Editing a minibinder against staphostatin A

Our target is staphostatin A, from Staphylococcus: MEKTVINIQYDNNLSEEASEFLTQLKGEWMSREDDLIVDLRVIFDTTEDTEDLFNIKSLDDSKDEITLVSTEDEQIALLIALSDPFHIQYQVTNIERLGTSRSLTLEKR

We start from this 77-residue minibinder: NIVYSASEYAAVDAFLRDNAATLADARRRGRESPYSPEEAKEKVALYMRYKMRKWARRNGVPLGNGPDLLRETLLAQ

Predicted starting complex, target first:
């Protein structure tokens, strides 16, 4: 089973609502069908060795959705939506084509 | 001990009326989950607390400690 770690750089300017949303997203999310585990982590102190680091590009409160952009490749974006307490929709895409790639449903491990 | 105001109780009641379907769906997902009933109930309560903050912002409802009251209400059933 493939495990992908996503390190989300914490933003001190987040509202309480947005911080609570990130708390809902933290942890391991799995698809047995796609043989995949995604581990969402929130990082307060980054180092130069921190890999797979993403910045928060936007929060769409109307959709319970966050857009993350890779610090290593600004063309790589993640769209992550909280569908219910136990499921997320997870999509890896190009920033110019947000919403055009297949979204995976992952369940909280 | 936290004492909740009449307006906080009213906000929780209004939220639950407006979001009954969301709560029912979250509870169903919890029953289908591998978590114990107690763990699922806590996760549902925290999820609904987050949703209440959004709902209150969208509807201009003063929150106070309403989200905490909601969580306590859902954990008590």

At one end of the target's site, Leu82, Asp84, Pro85 and Phe86 offer a largely nonpolar surface, with Lys108 nearby. At the other, a helix carrying Glu16, Glu17, Glu20, Phe21 and Gln24 forms an acidic region with Asp61 and Asp64. The binder's second helix spans both, while its first helix and the following loop sit near Pro85 and Phe86.

All structures and binding effects here are computed rather than measured, and they may be mistaken. Each step is compared with the baseline, the best design so far.

We begin by changing the binder's arginine 29 to leucine and tyrosine 50 to methionine. Computed binding goes down. On the first helix, Leu29 still rests against the target's Asp84 and Phe86 but cannot form arginine's salt bridge to Asp84. On the second, Met50 touches the target's Phe21 and Leu82 but gives up tyrosine's hydrogen bond to Asp64. Either lost polar partner could explain the drop.

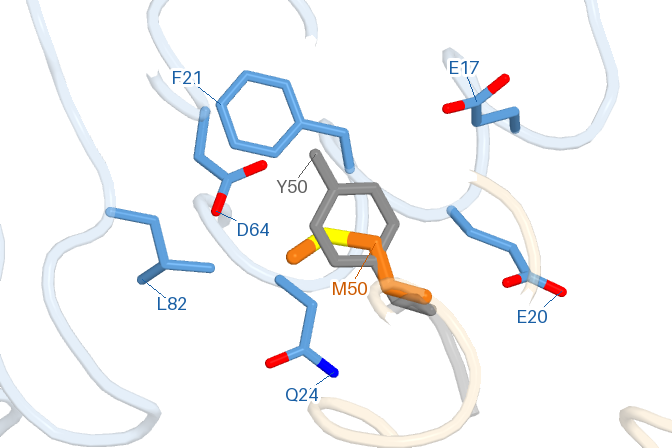
Tyrosine 50 to methionine near the target's Phe21, Asp64 and Leu82, with the old side chain gray, the new one orange and target residues blue. These views use one predicted model apiece and draw its polar contacts as dashes; the text counts only contacts that most of the models share.

Next come arginine 29 to asparagine and tyrosine 47 to methionine. The calculation strongly disfavors the pair and finds no reliable binding arrangement. In the baseline, Tyr47 on the second helix covers the target's Leu82, Asp84 and Pro85. Methionine lacks that broad ring, and asparagine is short and uncharged, so both edits may weaken the hold around Asp84.

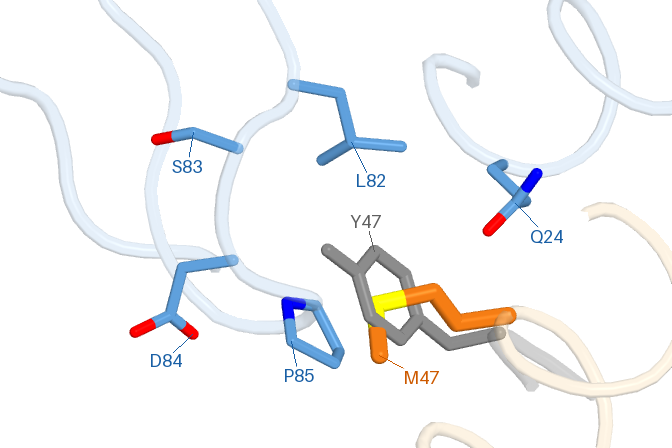
Tyrosine 47 to methionine beside the target's Leu82, Asp84 and Pro85.

Now we take arginine 29 to phenylalanine and tyrosine 50 to histidine. Predicted affinity is far lower, and the binder's placement becomes uncertain. Phenylalanine cannot pair with the target's Asp84, and the smaller histidine may fall short of Asp64.

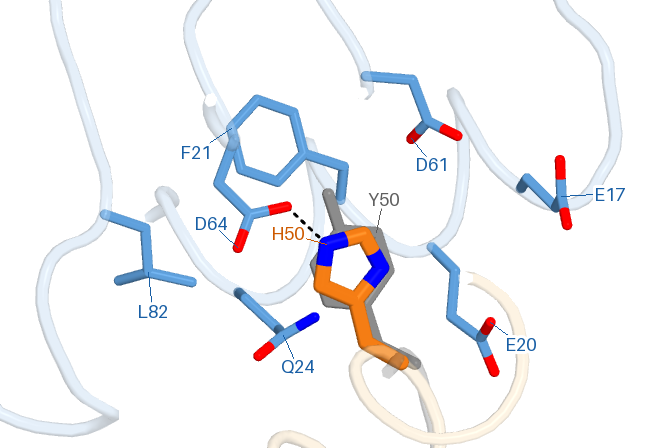
Tyrosine 50 to histidine among the target's Glu17, Glu20, Phe21 and Asp64.

The next step changes arginine 29 to lysine and tyrosine 47 to arginine. It badly underperforms in silico, leaving no trustworthy complex to inspect. Lysine keeps the charge facing the target's Asp84, but Arg47 puts a charge where a ring lay on Leu82 and Pro85, plausibly a poor exchange.

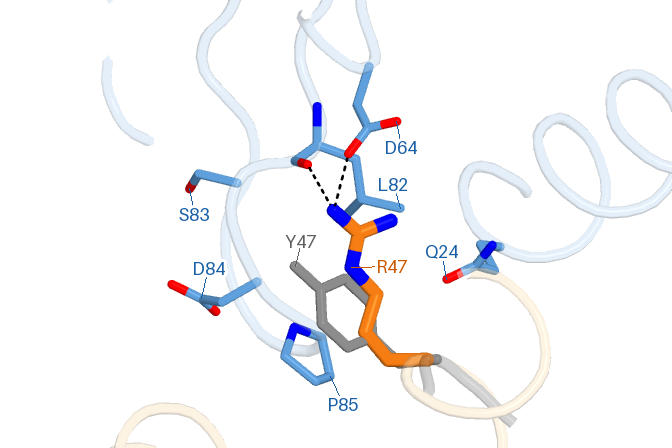
Tyrosine 47 to arginine near the target's Leu82, Asp84 and Pro85.

Along the second helix, we change alanine 40 to tryptophan and arginine 53 to lysine. This is predicted to be very damaging, with no clear docking. Ala40 only grazes the target's Phe86, but there may be too little room for tryptophan. Arg53 pairs with the target's Glu16 and Glu20, which lysine's smaller charged tip may struggle to span.

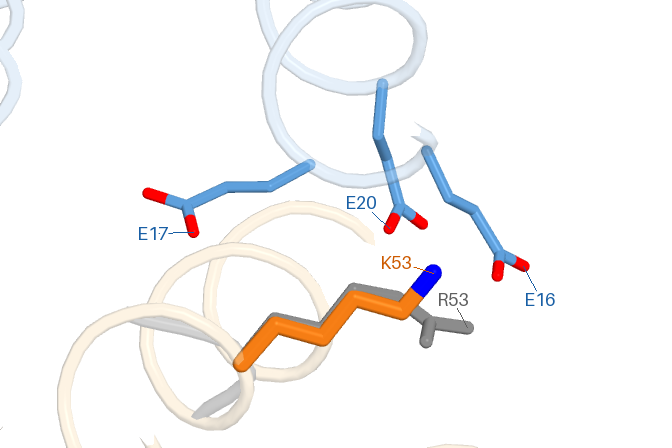
Arginine 53 to lysine, overlaid on the baseline pose, with the target's Glu16, Glu17 and Glu20.

Then we try arginine 49 to alanine with tyrosine 50 to lysine. Computed binding falls steeply, and the model cannot settle on a complex. Alanine removes the salt bridge from this second-helix position to the target's Glu20. Lysine brings a charge suited to the acidic surroundings, but takes away the ring that lay against Phe21.

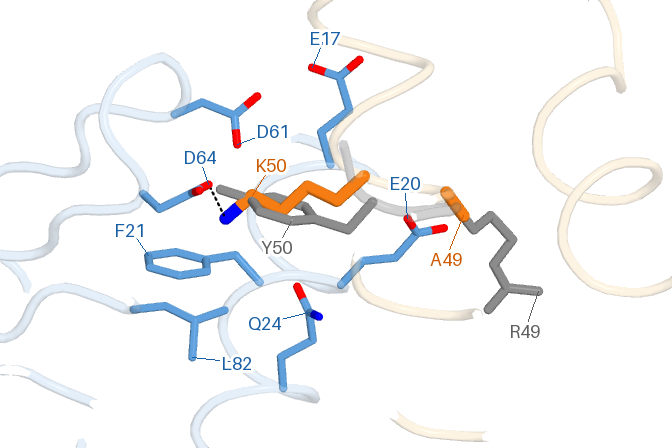
Tyrosine 50 to lysine and arginine 49 to alanine, facing the target's Glu20, Phe21 and Asp64.

On the same helix, we change arginine 49 to lysine and arginine 57 to glutamate. The pair is heavily disfavored by the calculation, and its position is unresolved. Arg57 forms salt bridges with the target's Glu17 and Asp61, so glutamate would turn attraction into repulsion. That seems a likelier cause than the conservative edit at 49.

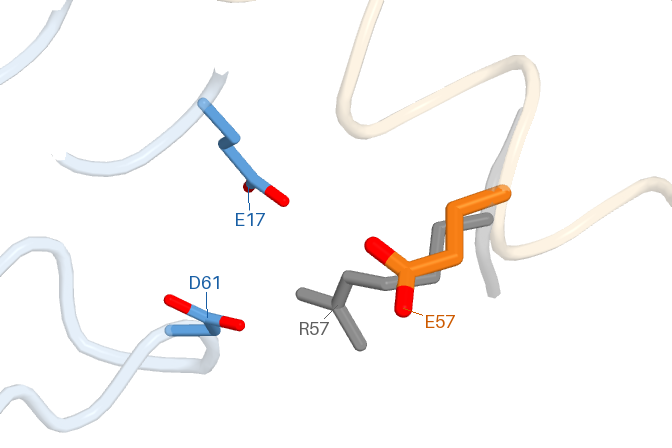
Arginine 57 to glutamate near the target's Glu17 and Asp61.

We now combine alanine 26 to isoleucine with arginine 53 to lysine. Predicted affinity is lower. Ile26, on the first helix, adds the target's Asp84 to alanine's contact with Pro85. Lys53 keeps the salt bridge to the target's Glu20 but lets go of Glu16 and Glu17. Since this variant still docks, tryptophan 40 looks the likelier cause of the earlier lost pose.

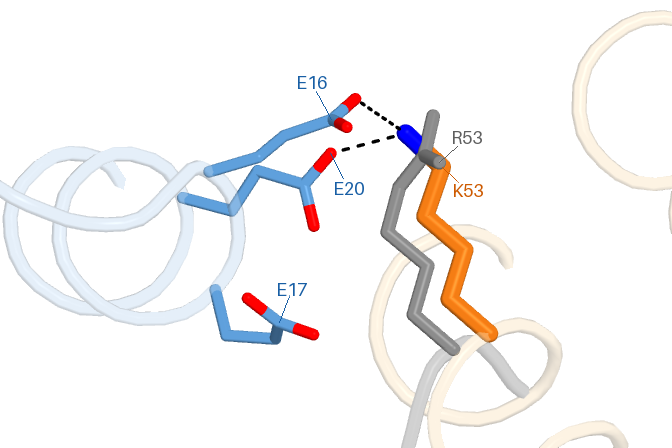
Arginine 53 to lysine beside the target's Glu16, Glu17 and Glu20.

On the first helix, we take alanine 26 to tryptophan and glycine 30 to phenylalanine. Computed binding drops sharply, with no dependable pose. Ala26 sits against the target's Pro85, and Gly30 just brushes Phe86. Large rings here probably crowd a place where the backbones need to come close.

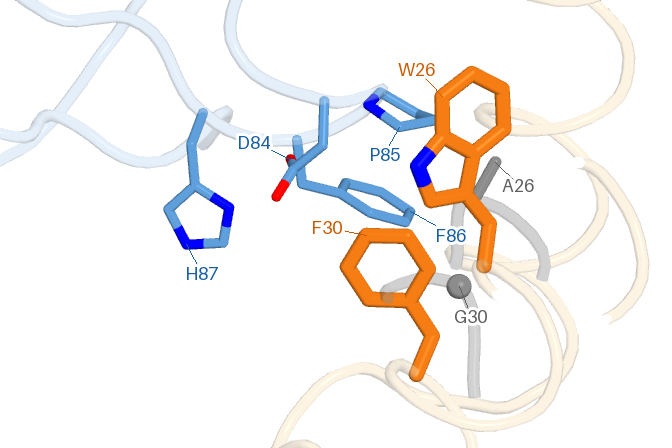
Alanine 26 to tryptophan and glycine 30 to phenylalanine around the target's Pro85 and Phe86.

Next are alanine 40 to valine and lysine 43 to arginine, both on the second helix. They are predicted to be tolerated, with essentially no change, and the baseline stays. Val40 leans on the target's Phe86. Arg43 keeps lysine's contact with Phe86 and adds hydrogen bonds to the backbone of the target's Gln24 and Pro85, though it remains near the like-charged Lys108. The binder's Leu46 and Tyr47 also meet Gln24. These extra contacts do not explain the flat result.

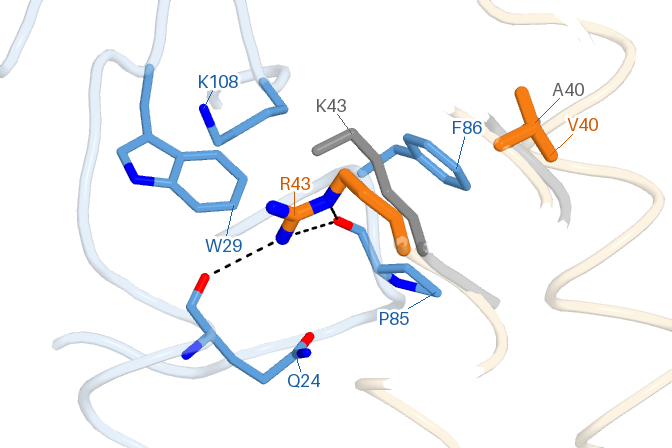
Lysine 43 to arginine and alanine 40 to valine near the target's Gln24, Pro85, Phe86 and Lys108.

Now we pair arginine 29 to phenylalanine with arginine 58 to aspartate. This variant underperforms in silico. Phe29 touches the target's Asp84, Phe86 and His87, but the salt bridge is gone. Asp58, on the second helix, loses arginine's hydrogen bond to the backbone of the target's Asp61 and brings negative charge toward an acidic region. Either could cost more than the ring gains.

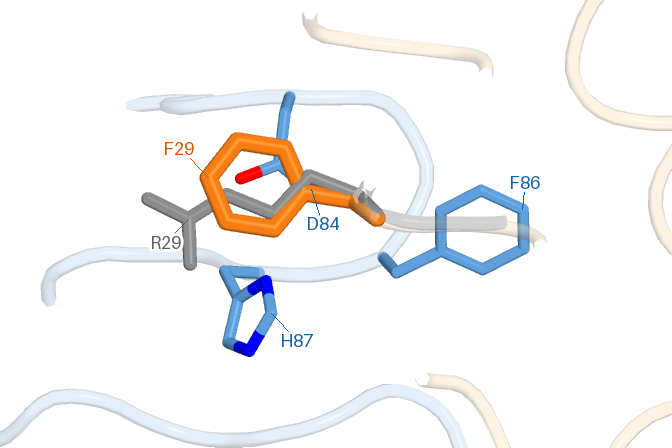
Arginine 29 to phenylalanine against the target's Asp84, Phe86 and His87.

We next change lysine 43 to arginine and tyrosine 50 to arginine. Predicted affinity is much higher, and both edits enter the baseline. Arg43 again bonds to the backbone of the target's Gln24 and Pro85. Arg50 keeps tyrosine's contact with the target's Glu20 and Phe21, hydrogen-bonds to Gln24, and forms salt bridges with Asp61 and Asp64, while the binder's Arg57 gives up its bridge to Asp61. Arginine's flat, charged tip seems suited to a spot both aromatic and acidic. Arg43 brought no gain alongside valine 40, which points toward Arg50, although the arginines may work together.

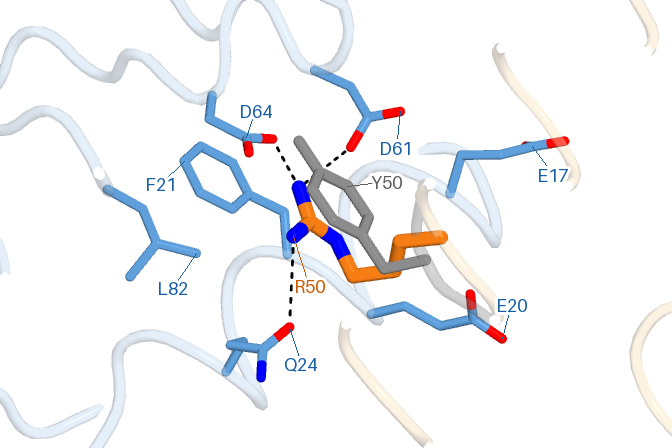
Tyrosine 50 to arginine among the target's Glu20, Phe21, Gln24, Asp61 and Asp64.

From this baseline we take alanine 26 to proline and tyrosine 47 to glycine. The calculation strongly disfavors them and cannot place the binder with confidence. Glycine strips away the ring covering the target's Gln24, Leu82, Asp84 and Pro85. Both new residues also tend to destabilize helices, so the fold itself may suffer.

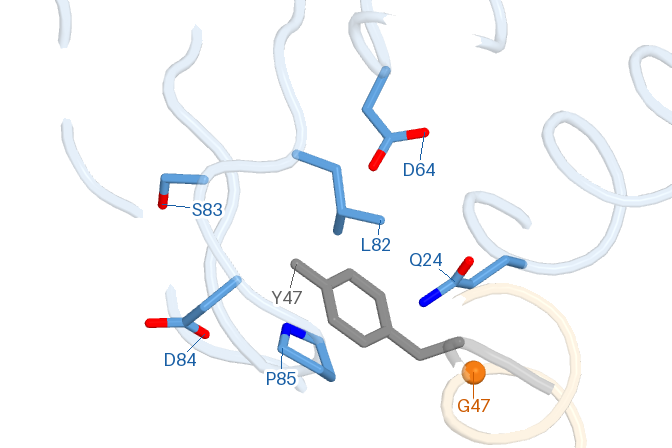
Tyrosine 47 to glycine beside the target's Gln24, Leu82, Asp84 and Pro85.

Then come tyrosine 47 to histidine and arginine 50 to glutamine. Computed binding goes far down, and no convincing complex emerges. Histidine offers the target's Leu82 and Pro85 a smaller, more polar ring, while neutral glutamine cannot form salt bridges with Asp61 and Asp64.

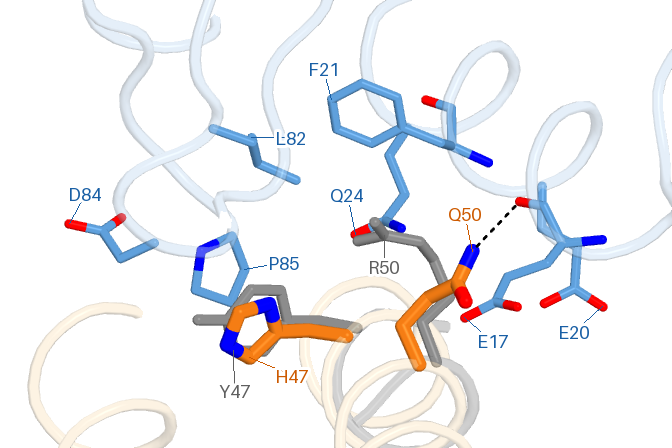
Arginine 50 to glutamine and tyrosine 47 to histidine near the target's Glu20, Phe21, Leu82 and Pro85.

We try tyrosine 35 to tryptophan with arginine 50 to lysine. The result is predicted to be severely damaging, and the docking is again uncertain. Tyr35, in the binder's loop, lies against the target's Phe86, Lys108 and Arg109 and hydrogen-bonds to Lys108. Tryptophan may be too bulky there. Lys50 keeps the charge but lacks arginine's flat tip, and it has now appeared with different partners in variants that lose their pose.

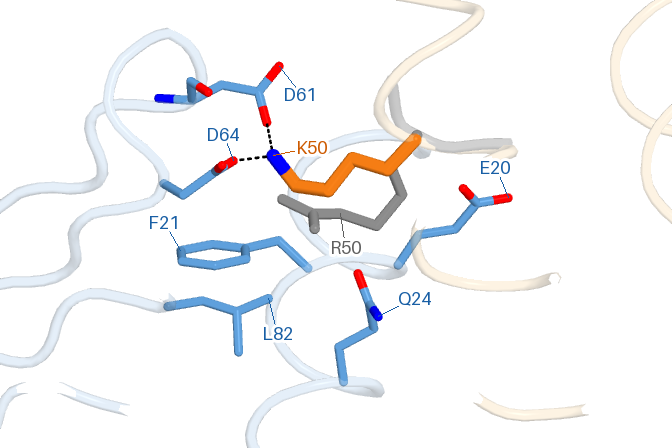
Arginine 50 to lysine near the target's Phe21, Gln24, Asp61 and Asp64.

The next edits are serine 33 to aspartate and arginine 43 back to lysine. Together they underperform by a wide margin in silico. In the loop, Asp33 loses serine's contact with the target's Phe86 and sits just within reach of the like-charged Glu107. Lys43 stays against Phe86 and Lys108 but loses the hydrogen bonds to Gln24 and Pro85. This suggests Arg43 matters, though the aspartate may share the blame.

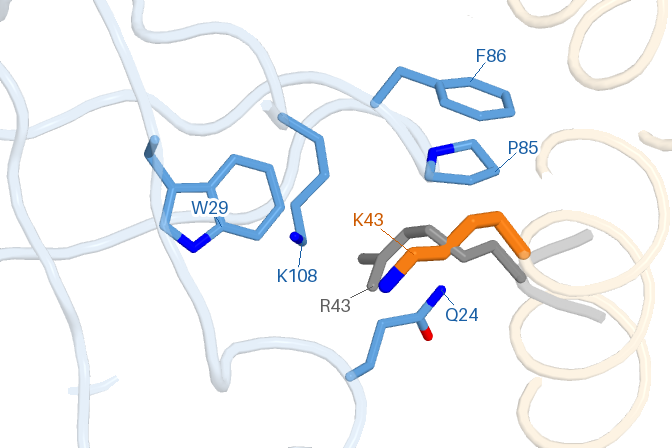
Arginine 43 to lysine near the target's Gln24, Pro85, Phe86 and Lys108.

Now we change alanine 26 to leucine and arginine 49 to glutamate. Predicted affinity comes out lower. Leu26 finds only the target's Pro85, as alanine did. Glu49 replaces salt bridges to the target's Glu16 and Glu20 with a like charge beside Glu20, and the binder's Arg50 loses its bridge to Asp61 as Arg57 regains one. The charge reversal is the more obvious suspect.

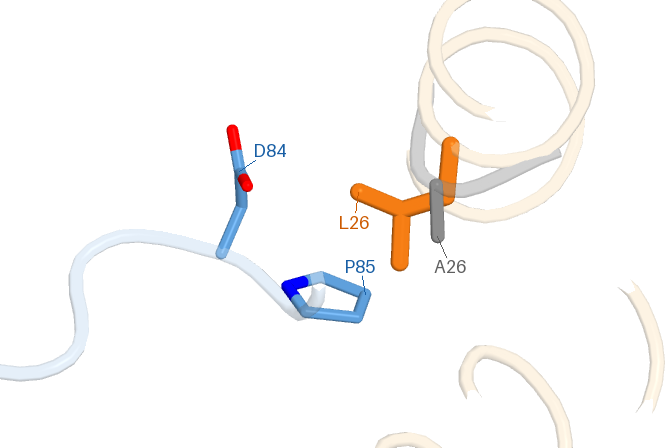
Alanine 26 to leucine beside the target's Asp84 and Pro85.

We turn to tyrosine 35 to serine and lysine 51 to glutamine. This pair outperforms the baseline in silico, and both edits are carried forward. Ser35 only skims the target's Phe86, Lys108 and Arg109, giving up the hydrogen bond to Lys108, while the binder's Pro34 now meets Glu107. Gln51, on the second helix, is as marginal at the target's Asp64 as lysine had become. A smaller residue may let the loop settle, but the contacts do not clearly explain the gain.

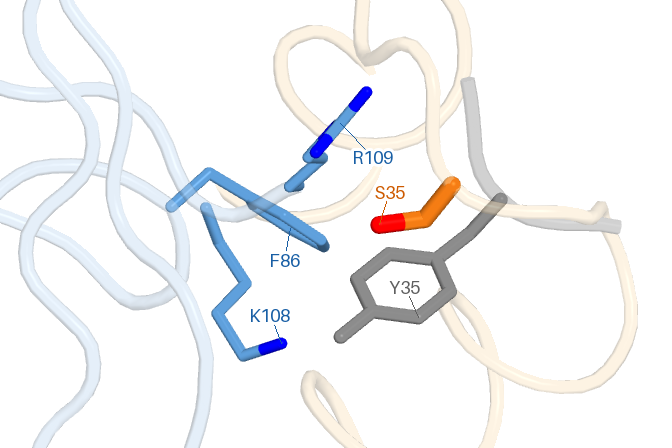
Tyrosine 35 to serine near the target's Phe86, Lys108 and Arg109.

Then we take arginine 50 to tryptophan and arginine 71 to glutamate. Computed binding plunges, and no credible pose remains. In this baseline, Arg50 lies against the target's Glu20 and Phe21 and pairs with Asp64. Tryptophan is bulkier and cannot supply that charge. Arg71, on the third helix, has no lasting target contact, so position 50 is the likelier cause, though the reversal also makes the binder less positive.

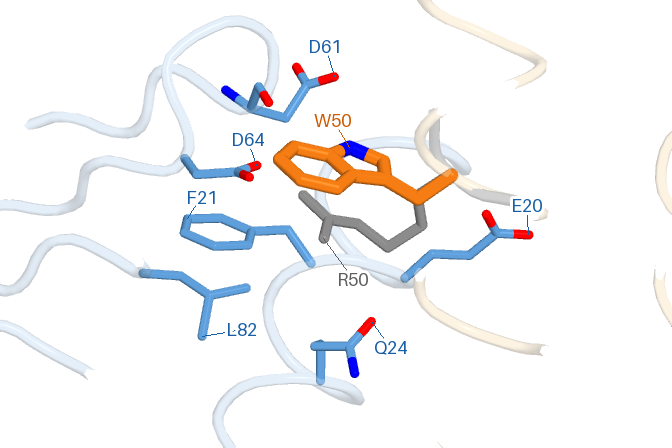
Arginine 50 to tryptophan, overlaid on the baseline pose, near the target's Glu20, Phe21 and Asp64.

The best design overall carries Ser35, Arg43, Arg50 and Gln51. Its modelled interface is confident, and its predicted affinity is far higher than at the start. Here is its sequence: NIVYSASEYAAVDAFLRDNAATLADARRRGRESPSSPEEAKERVALYMRRQMRKWARRNGVPLGNGPDLLRETLLAQ

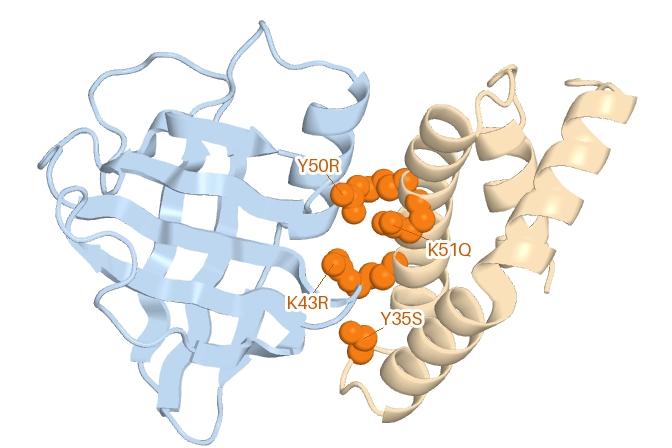
The final complex, with the target pale blue, the binder pale orange and side chains that differ from the start as orange spheres.

So what does this target want? Because the edits come in pairs, each preference is an inference. At the acidic end, the predictions favor positive charge along the binder's second helix: Arg49 and Arg53 toward the target's Glu20, Lys54 toward Asp64, and especially Arg50, lying against Phe21 while pairing with Asp64. At the other end, they favor Tyr47 over the target's Leu82 and Pro85, Arg29 paired with Asp84, and Arg43 bonded to the backbone of Gln24 and Pro85. Compact binder residues at 26, 30, 33, 35 and 40, together with Val44, seem to suit the surface around Pro85 and Phe86.

The predictions argue against large rings at those compact positions, against acidic residues at 33, 49, 57 or 58, and against giving up Tyr47. They also caution against treating lysine as a substitute for arginine, since at this site the shape and hydrogen bonding of a side chain appear to matter along with its charge.